How do you cover a protein surface where greasy side chains sit among charged loops? Burying the former usually pays, while burying a charge without a partner has a cost. That was the problem for a nanobody against this site on a Suppressor of fused-like domain-containing protein from Pseudomonadota. All structures and binding effects here were computed, not measured.

Target: MGAKTWMLAILEADAREVLAARPMLDRDAAARLAAELFPHEAQQALGDADLSSTNPPDEYLHIGCFPGVSIVAAIDFALDRPSELPPHFLQVAGSRTVVLHAMHSVVDWFAFAVWRDGKLERSLSLAPDNGIVENIGPPMAFELPFWNGEHPAVDPEDDDEDEPPYPFPFHPLELGEAALSEFFGYQLEGIFDATLLDPETVPLARYERIK

Starting nanobody: EVQLLESGGGLVQAGDSLRLSCAASGRSFFLFWMGWFRQAPGKEREFVAAIIWGIGKTYYADSVKGRFTISRDNAKNTVYLQMNSLKPEDTAIYYCAAKRLEDDEEDFEWENFKYWGQGTQVTVSS

Folding the sequences together gives this model.
């Protein structure tokens, strides 16, 4: 089983610092945000999920609200082109920074995007079978070692000259994990790193979506 | 509201070709299997073909390999089934269907598909 995410974060603070402090989940704020983001649905509260579970199926919604940090996991954010995010979500965020993170290990797809003050500053979406689906704005600093080939998808010692080269200088899911670390201070898979937050320690409110 | 809307069925002669269309709306199908099933009178619904929308990978039932081609057009949000060398045995109602891509991706039992179209009749006369 491999890593999967489809989430949107709405930020007024550094999420790495806020989440690492093991903040209390604001359940009233989470319920209000759910209704605001999805006004044509009802939401029935269930037991909690946690930050390791940001890939809920269609029927569910996971939301964490913390000081200056809101994280919303919903299939609606599994967008092959993050620039096509429905404007309603950005309108709810207002001037706050918005980060989208989505990946799916079965097809090795990763996408992310950043909006600041309602303006799209970066969007990337890629999978080996599709190539680069979207690439808007300059790469962020955390991406540069990957684009520079410092994290090759294929071990150079195992490279077979008779096979087509891997289409990117990195594996998309490895960049996806680096993005989780960069924006939120955790990873779902990879080499253990004690400096990273354990996402299982951060609760998310879980809702059934009633249409 | 999710909708799958088939079109393109009709009456044709054996050996003819026909193209079915399935217009999809109401959500992104990027991470979905899209498929065609058919049901002849008195028979159970059977798998015909499937495609992973996002990457274009395809699978076919043995009975249609080499004659039928599934494809999709992202701009039109539409899945197609091109049916060549049609036989009377291909006579059926054809259904468009969709299910989410999961780790066990090659399970094409009809009970596992969540979204269904209304069906379109294909009749192949000898």
């Amino acid at each position: 089983m491999g890593a999967k995410t489809w989430m949107l974060a709405i930020l007024e603070a550094d999420a790495r610092e806020v989440l690492a402090a093991r903040p209390m989940l604001d359940r009233d704020a989470a319920a209000r945000l759910a209704a605001e983001l999805f006004p044509h649905e009802a939401q029935q509260a269930l037991g909690d999920a946690d930050l390791s579970s940001t890939n809920p199926p269609d029927e569910y919604l996971h939301i964490g609200c913390f000081p200056g940090v809101s994280i919303v996991a919903a299939i609606d954010f599994a967008l092959d082109r993050p620039s096509e995010l429905p404007p309603h979500f950005l309108q709810v965020a207002g001037s706050r920074t918005v980060v989208l993170h989505a990946m799916h290990s079965v097809v090795d797809w990763f996408a992310f995007a950043v909006w600041r003050d309602g303006k799209l500053e970066r969007s990337l979406s890629l999978a080996p079978d599709n190539g680069i689906v979207e690439n808007i704005g300059p790469p962020m600093a955390f991406e540069l070692p990957f684009w520079n080939g410092e994290h090759p998808a294929v071990d150079p010692e195992d490279d077979d000259e008779d096979e087509p080269p891997y289409p990117f200088p990195f594996h998309p899911l490895e960049l996806g994990e680096a993005a989780l670390s960069e924006f939120f201070g955790y990873q779902l898979e990879g080499i253990f790193d004690a400096t990273l937050l354990d996402p299982e320690t951060v609760p998310l409110a879980r809702y059934e979506r009633i249409k | 509201e999710v909708q799958l809307l088939e079109s393109g069925g009709g009456l044709v002669q054996a050996g003819d070709s026909l193209r079915l269309s399935c217009a999809a709306s109401g959500r992104s199908f990027f991470l979905f299997w899209m498929g065609w099933f058919r049901q002849a009178p008195g028979k159970e619904r059977e798998f015909v073909a499937a495609i992973i929308w996002g990457i274009g990978k395809t699978y076919y039932a043995d009975s249609v390999k080499g004659r039928f081609t599934i494809s999709r057009d992202n701009a039109k949000n539409t899945v197609y089934l091109q049916m060549n060398s049609l036989k009377p045995e291909d006579t059926a109602i054809y259904y468009c269907a969709a299910k989410r891509l999961e780790d066990d991706e090659e399970d094409f039992e009809w009970e596992n598909f969540k979204y269904w179209g209304q069906g379109t009749q294909v009749t192949v006369s000898s």

The first mutant changed nanobody glutamate 102, which grazed target Val106 from CDR3, to leucine. For predicted binding, this was neutral. Leu102 met target Pro57 and the pose shifted, gaining CDR1 contacts but losing salt bridges, perhaps an even trade. The starting design stayed.

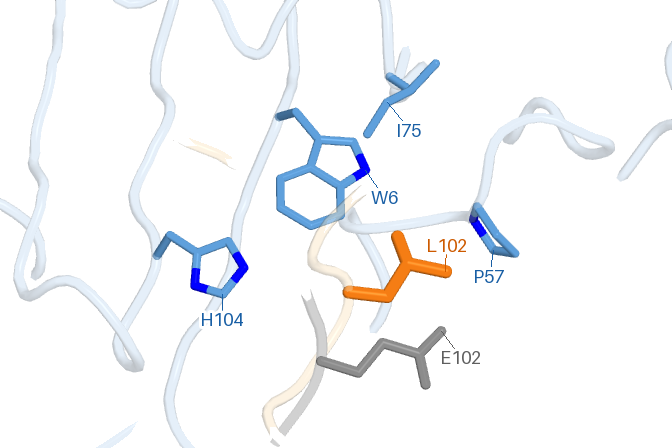
Glutamate 102 (gray) to leucine (orange), with target Trp6, Pro57, Ile75 and His104 in blue. These views use one predicted model apiece and draw its polar contacts as dashes; a bond that most other predictions lack is treated as absent in the text.

Take isoleucine 52 to phenylalanine, arginine 100 to asparagine and asparagine 112 to valine. Only Arg100 had steady target partners, Pro57 and Asp58. The combination hurt predicted binding and gave no reliable pose. Removing the Asp58 salt bridge may have contributed.

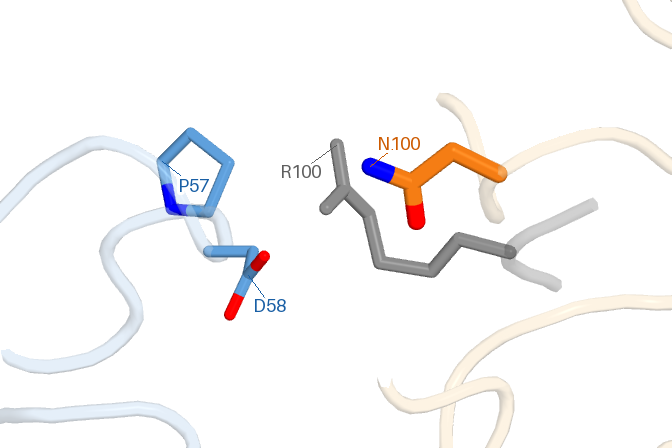
Arginine 100 to asparagine, near target Pro57 and Asp58.

Next came serine 28 to valine, leucine 31 to histidine and leucine 101 to tyrosine. Ser28 had no steady partner, while the leucines flanked target His104, with Leu31 also against Trp109 and Leu101 against Val106. Once these mutations were made, the modelled interaction was badly undermined. The pose was uncertain, but rings may have fitted poorly where the leucines had packed.

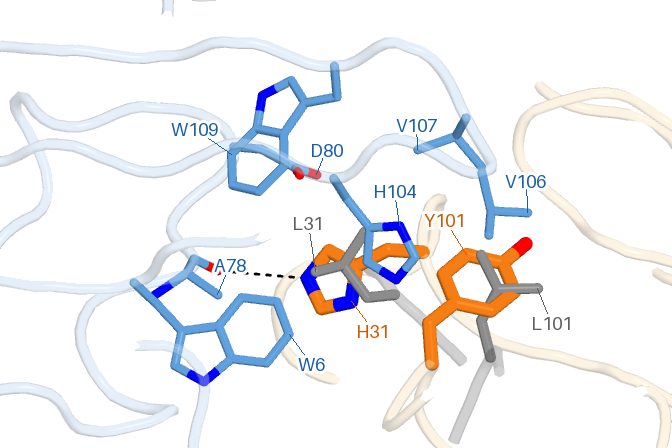
Leucine 31 to histidine and leucine 101 to tyrosine, around target His104, Val106 and Trp109.

Another mutant combined serine 28 to arginine, phenylalanine 32 to asparagine and arginine 100 to valine. Phe32 had brushed target Asp58, Arg100's charge partner. As far as predicted binding went, the set was detrimental. No dependable pose emerged, and losing Arg100 was again only a suspect.

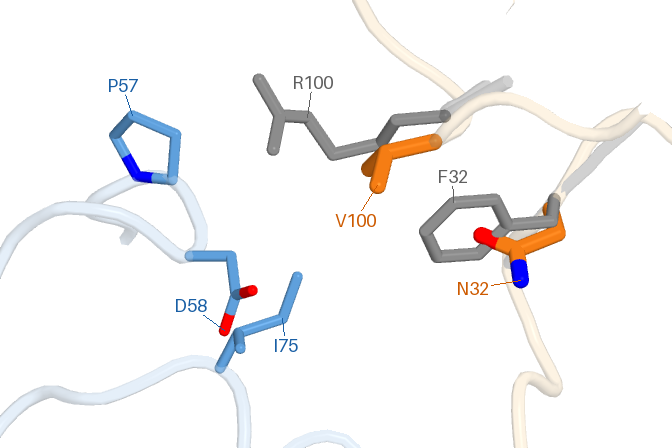
Arginine 100 to valine and phenylalanine 32 to asparagine, near target Pro57 and Asp58.

Consider leucine 101 to histidine with glutamate 102 to tryptophan, replacing CDR3 residues that lay by target His104 and Val106. The pair greatly hurt predicted binding and left the pose unresolved. Lost leucine packing or the tryptophan's bulk could have been responsible.

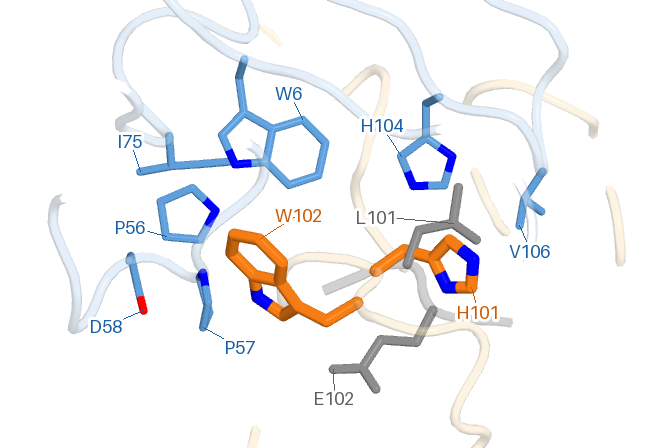
Leucine 101 to histidine and glutamate 102 to tryptophan, with target Trp6, Pro57 and His104.

Phenylalanine 30 to arginine replaced a CDR1 ring resting on target Asp80 and Trp109. With this mutation, the computed interaction weakened and no clear pose remained. Although Asp80 offered an opposite charge, the spot apparently preferred a hydrophobic side chain.

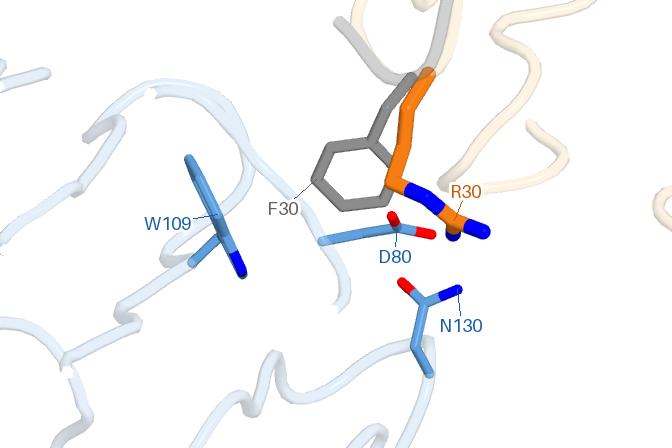
Phenylalanine 30 to arginine, overlaid on the earlier pose beside target Asp80, Trp109 and Asn130.

Serine 28 to glycine, glutamate 102 to aspartate and lysine 114 to glycine came together. Lys114 had formed salt bridges with target Asp58 and Glu59. In terms of predicted binding, the trio was neutral. Neither glycine held a contact, and Asp102 still grazed target Val106, suggesting that the lysine's bridges were dispensable here.

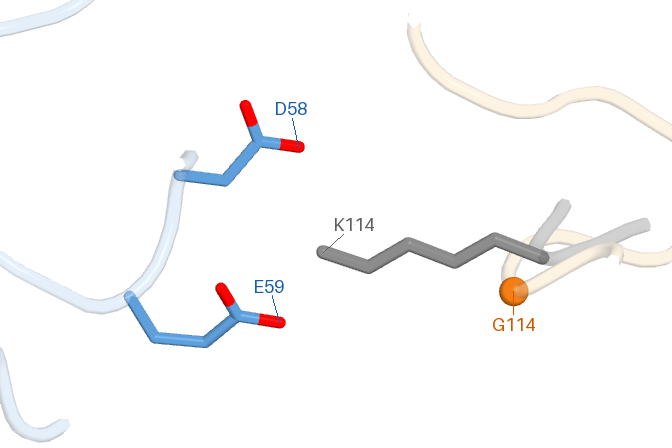
Lysine 114 to glycine, near target Asp58 and Glu59.

Now for phenylalanine 30 to isoleucine, glycine 54 to valine and isoleucine 55 to tyrosine. Phe30 had leaned on target Trp109; in CDR2, Gly54's backbone had hydrogen-bonded to target Asn130, and Ile55 had touched target Val107 and Asp129. Predicted binding suffered heavily. There was no trustworthy pose, though larger CDR2 residues may have crowded the target's loops.

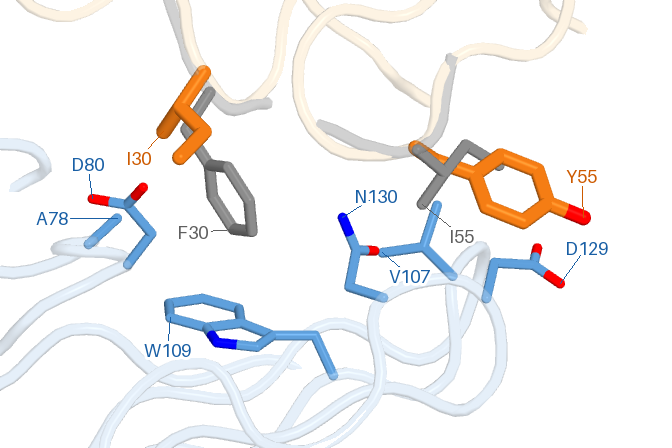
Isoleucine 55 to tyrosine and phenylalanine 30 to isoleucine, overlaid on the earlier pose near target Val107, Trp109 and Asp129.

Then came arginine 27 to lysine, aspartate 103 to isoleucine and tyrosine 115 to tryptophan. Arg27 and Tyr115 had engaged target Asp58, and Asp103 had paired with target Lys4. After these mutations, the modelled interaction was preserved. Lys27 kept its salt bridge, while Ile103 only skimmed target Val106 and Trp115 had no steady contact. New packing of nanobody Asp104 against Val106 may have compensated.

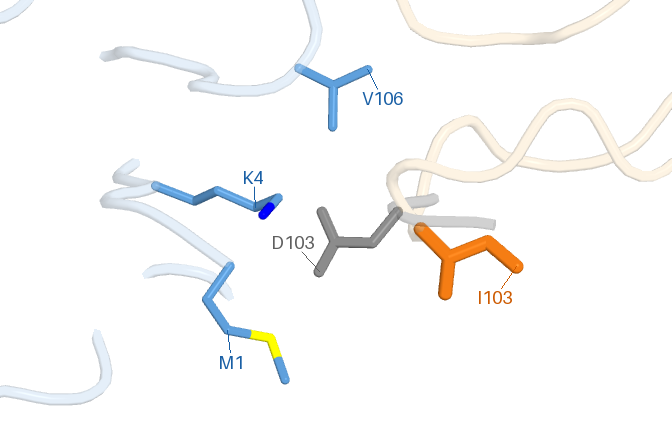
Aspartate 103 to isoleucine, with target Met1, Lys4 and Val106.

Glutamate 102 to tyrosine, still on the starting design, revisited the residue that hardly reached target Val106. For predicted binding, it was beneficial, and this became the best design so far. Tyr102 lay against target Trp6 and Pro57 and hydrogen-bonded to Asp58's backbone. The pose shifted, with nanobody Ser28 gaining a hydrogen bond to target Asp80 and nanobody Arg27 losing its salt bridge. A ring with a polar tip probably supplied what leucine could not.

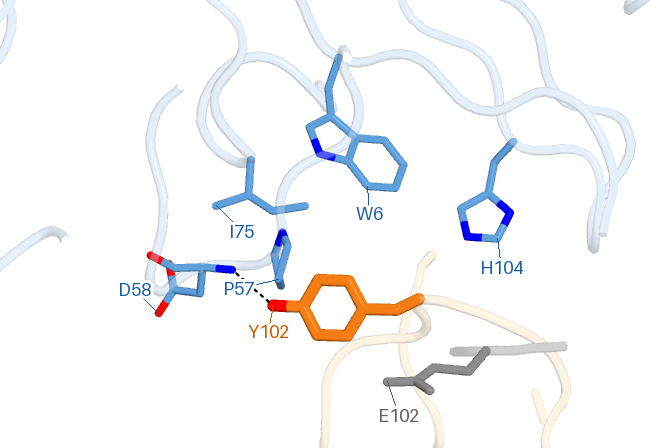
Glutamate 102 to tyrosine, among target Trp6, Pro57, Asp58 and Ile75.

On that background, take phenylalanine 30 to histidine, leucine 31 to tyrosine and leucine 101 to methionine. The old residues had covered a target patch including His104, Val106, Val107 and Trp109. The mutations hurt predicted binding severely and left no convincing pose, plausibly by disturbing too much hydrophobic packing at once.

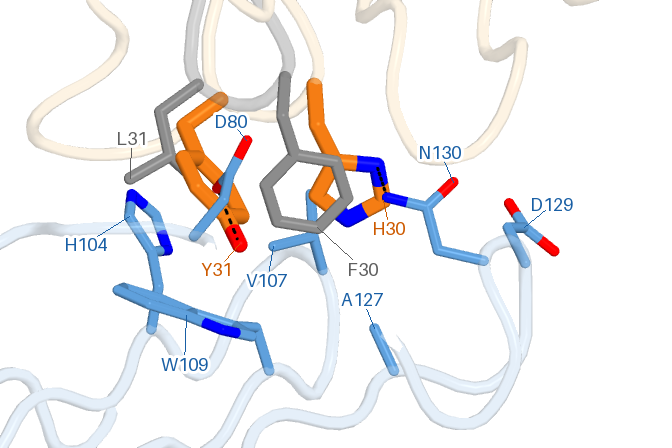
Phenylalanine 30 to histidine and leucine 31 to tyrosine, by target His104, Val107 and Trp109.

Leucine 101 to glycine altered a residue that packed against target His104 and Val106 and made a backbone hydrogen bond to His104. Once it was made, the computed interaction was sharply undermined, with no settled pose. Leucine evidently mattered, probably for its packing and perhaps also because glycine loosens a loop.

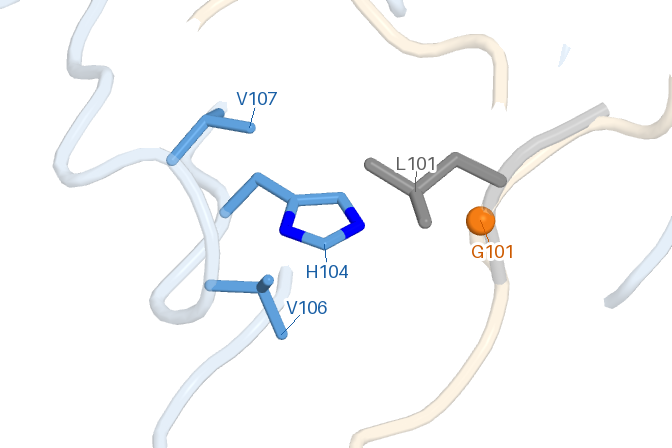
Leucine 101 to glycine, with target His104, Val106 and Val107.

The next mutant carried serine 28 to aspartate, phenylalanine 30 to isoleucine and isoleucine 55 to asparagine. Ser28 had bonded to target Asp80, Phe30 had covered target Val107, Trp109, Ala127 and Asn130, and Ile55 had touched Val107. As far as predicted binding went, this was highly beneficial, and all three were kept.

Asp28 formed a salt bridge with target Arg81, despite lying near the like-charged Asp80. Ile30 nestled against target Asp80, Trp109 and Asn130, and Asn55 kept the Val107 contact while hydrogen-bonding to target Val106's backbone. The added polar pairings may explain the gain, but no mutation was isolated. Since Ile30 was accommodated here, its earlier poor showing may have come from the accompanying CDR2 mutations.

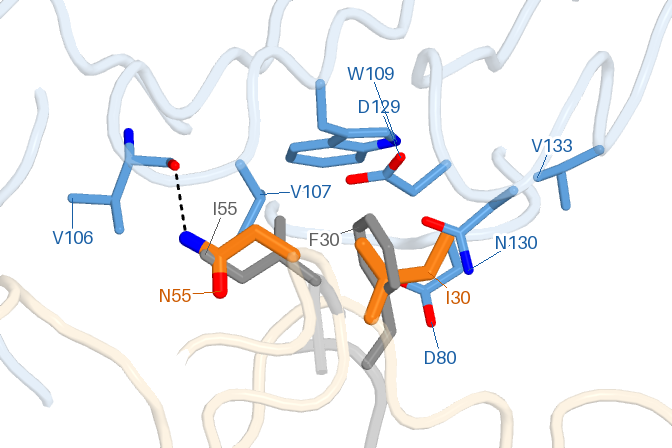
Phenylalanine 30 to isoleucine and isoleucine 55 to asparagine, near target Val106, Val107, Trp109 and Asn130.

Let's turn to phenylalanine 29 to aspartate, leucine 31 to aspartate and tyrosine 102 to leucine. Phe29 had skimmed target Asp80, Leu31 had touched target Ala78, His104 and Trp109, and Tyr102 had engaged target Pro57, Asp58, Ile75 and His104. Predicted binding fell steeply, and the pose was undetermined. Burying a carboxylate and giving up the tyrosine were both plausible costs.

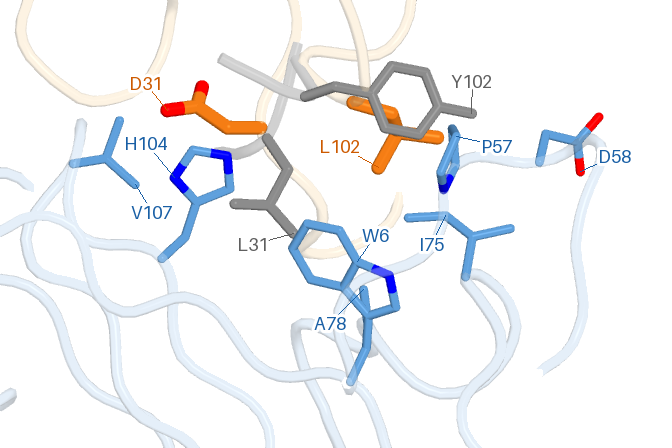
Tyrosine 102 to leucine and leucine 31 to aspartate, overlaid on the earlier pose with target Pro57, Ile75 and His104.

Leucine 31 to threonine and phenylalanine 32 to leucine changed that same leucine and a neighbour without steady target contact. With both in place, the modelled interaction was strengthened, making this the best design so far. Thr31 retained target His104 and Trp109 but not Ala78, and Leu32 remained unengaged. Nanobody Arg27 gained a salt bridge with target Glu84, while Asp28 exchanged its bridge to target Arg81 for contacts with Leu79 and Asp80's backbone. Smaller side chains may have let CDR1 settle differently.

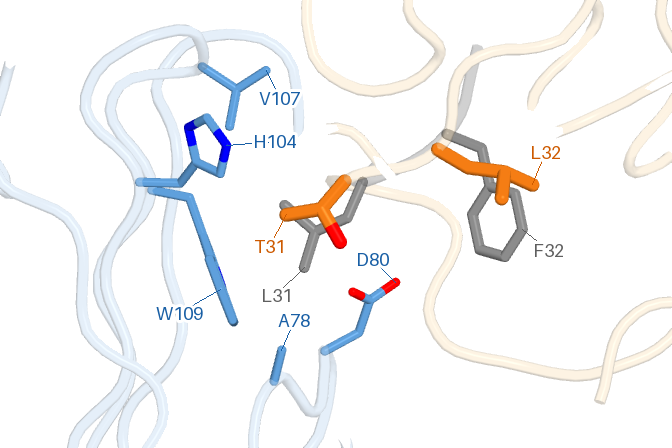
Leucine 31 to threonine and phenylalanine 32 to leucine, near target Ala78, His104 and Trp109.

Arginine 27 to aspartate, phenylalanine 29 to valine and glycine 54 to proline followed. Arg27 had paired with target Glu84, Phe29's backbone had bonded to target Asp80, and Gly54 had brushed target Val107, Asp129 and Asn130. For predicted binding, the set was strongly detrimental. Val29 kept the backbone bond and Pro54 grazed Asp129, but Asp27 now faced Glu84. Turning attraction into repulsion was a likely cause, though it was not tested alone.

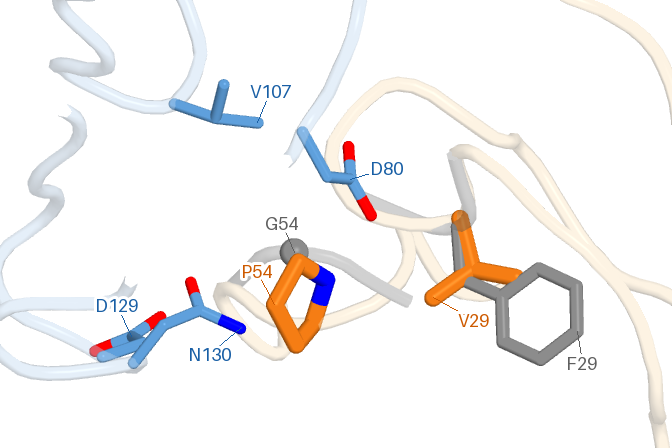
Glycine 54 to proline and phenylalanine 29 to valine, with target Asp80, Asp129 and Asn130.

The best design overall carried Asp28, Ile30, Thr31, Leu32, Asn55 and Tyr102. It had a confidently modelled interface and was predicted to bind far better than the start.

Final nanobody: EVQLLESGGGLVQAGDSLRLSCAASGRDFITLWMGWFRQAPGKEREFVAAIIWGNGKTYYADSVKGRFTISRDNAKNTVYLQMNSLKPEDTAIYYCAAKRLYDDEEDFEWENFKYWGQGTQVTVSS

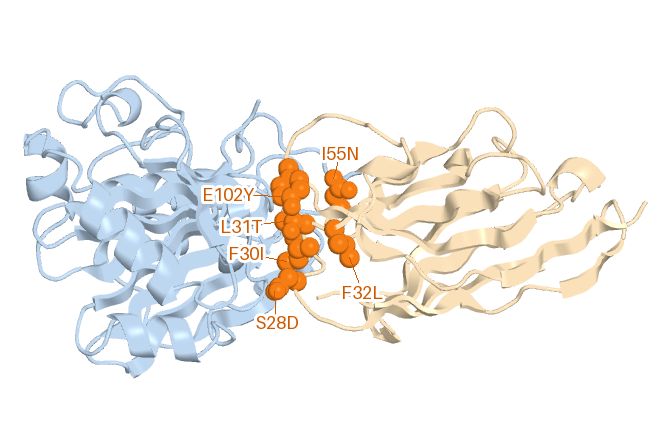
The final complex, with the target pale blue, the nanobody pale orange and mutated side chains as orange spheres.

The predictions favored a CDR3 with leucine at 101 against target His104 and Val106, and tyrosine at 102 reaching target Trp6, Pro57, Ile75 and the Asp58 backbone. Single mutations supported both choices. Mostly from combined mutations, they also favored a hydrophobic residue at 30 and a compact, uncharged one at 31 against target Trp109, a hydrogen-bonding side chain at 55, and a positive charge at 27 opposite target Glu84, with nanobody residues 28 to 30 hydrogen-bonding to target Asp80. They disfavored glycine at 101 and arginine at 30 and, less certainly, rings or acid at 31, bulk at 54 and 55, acid at 27 and loss of Arg100.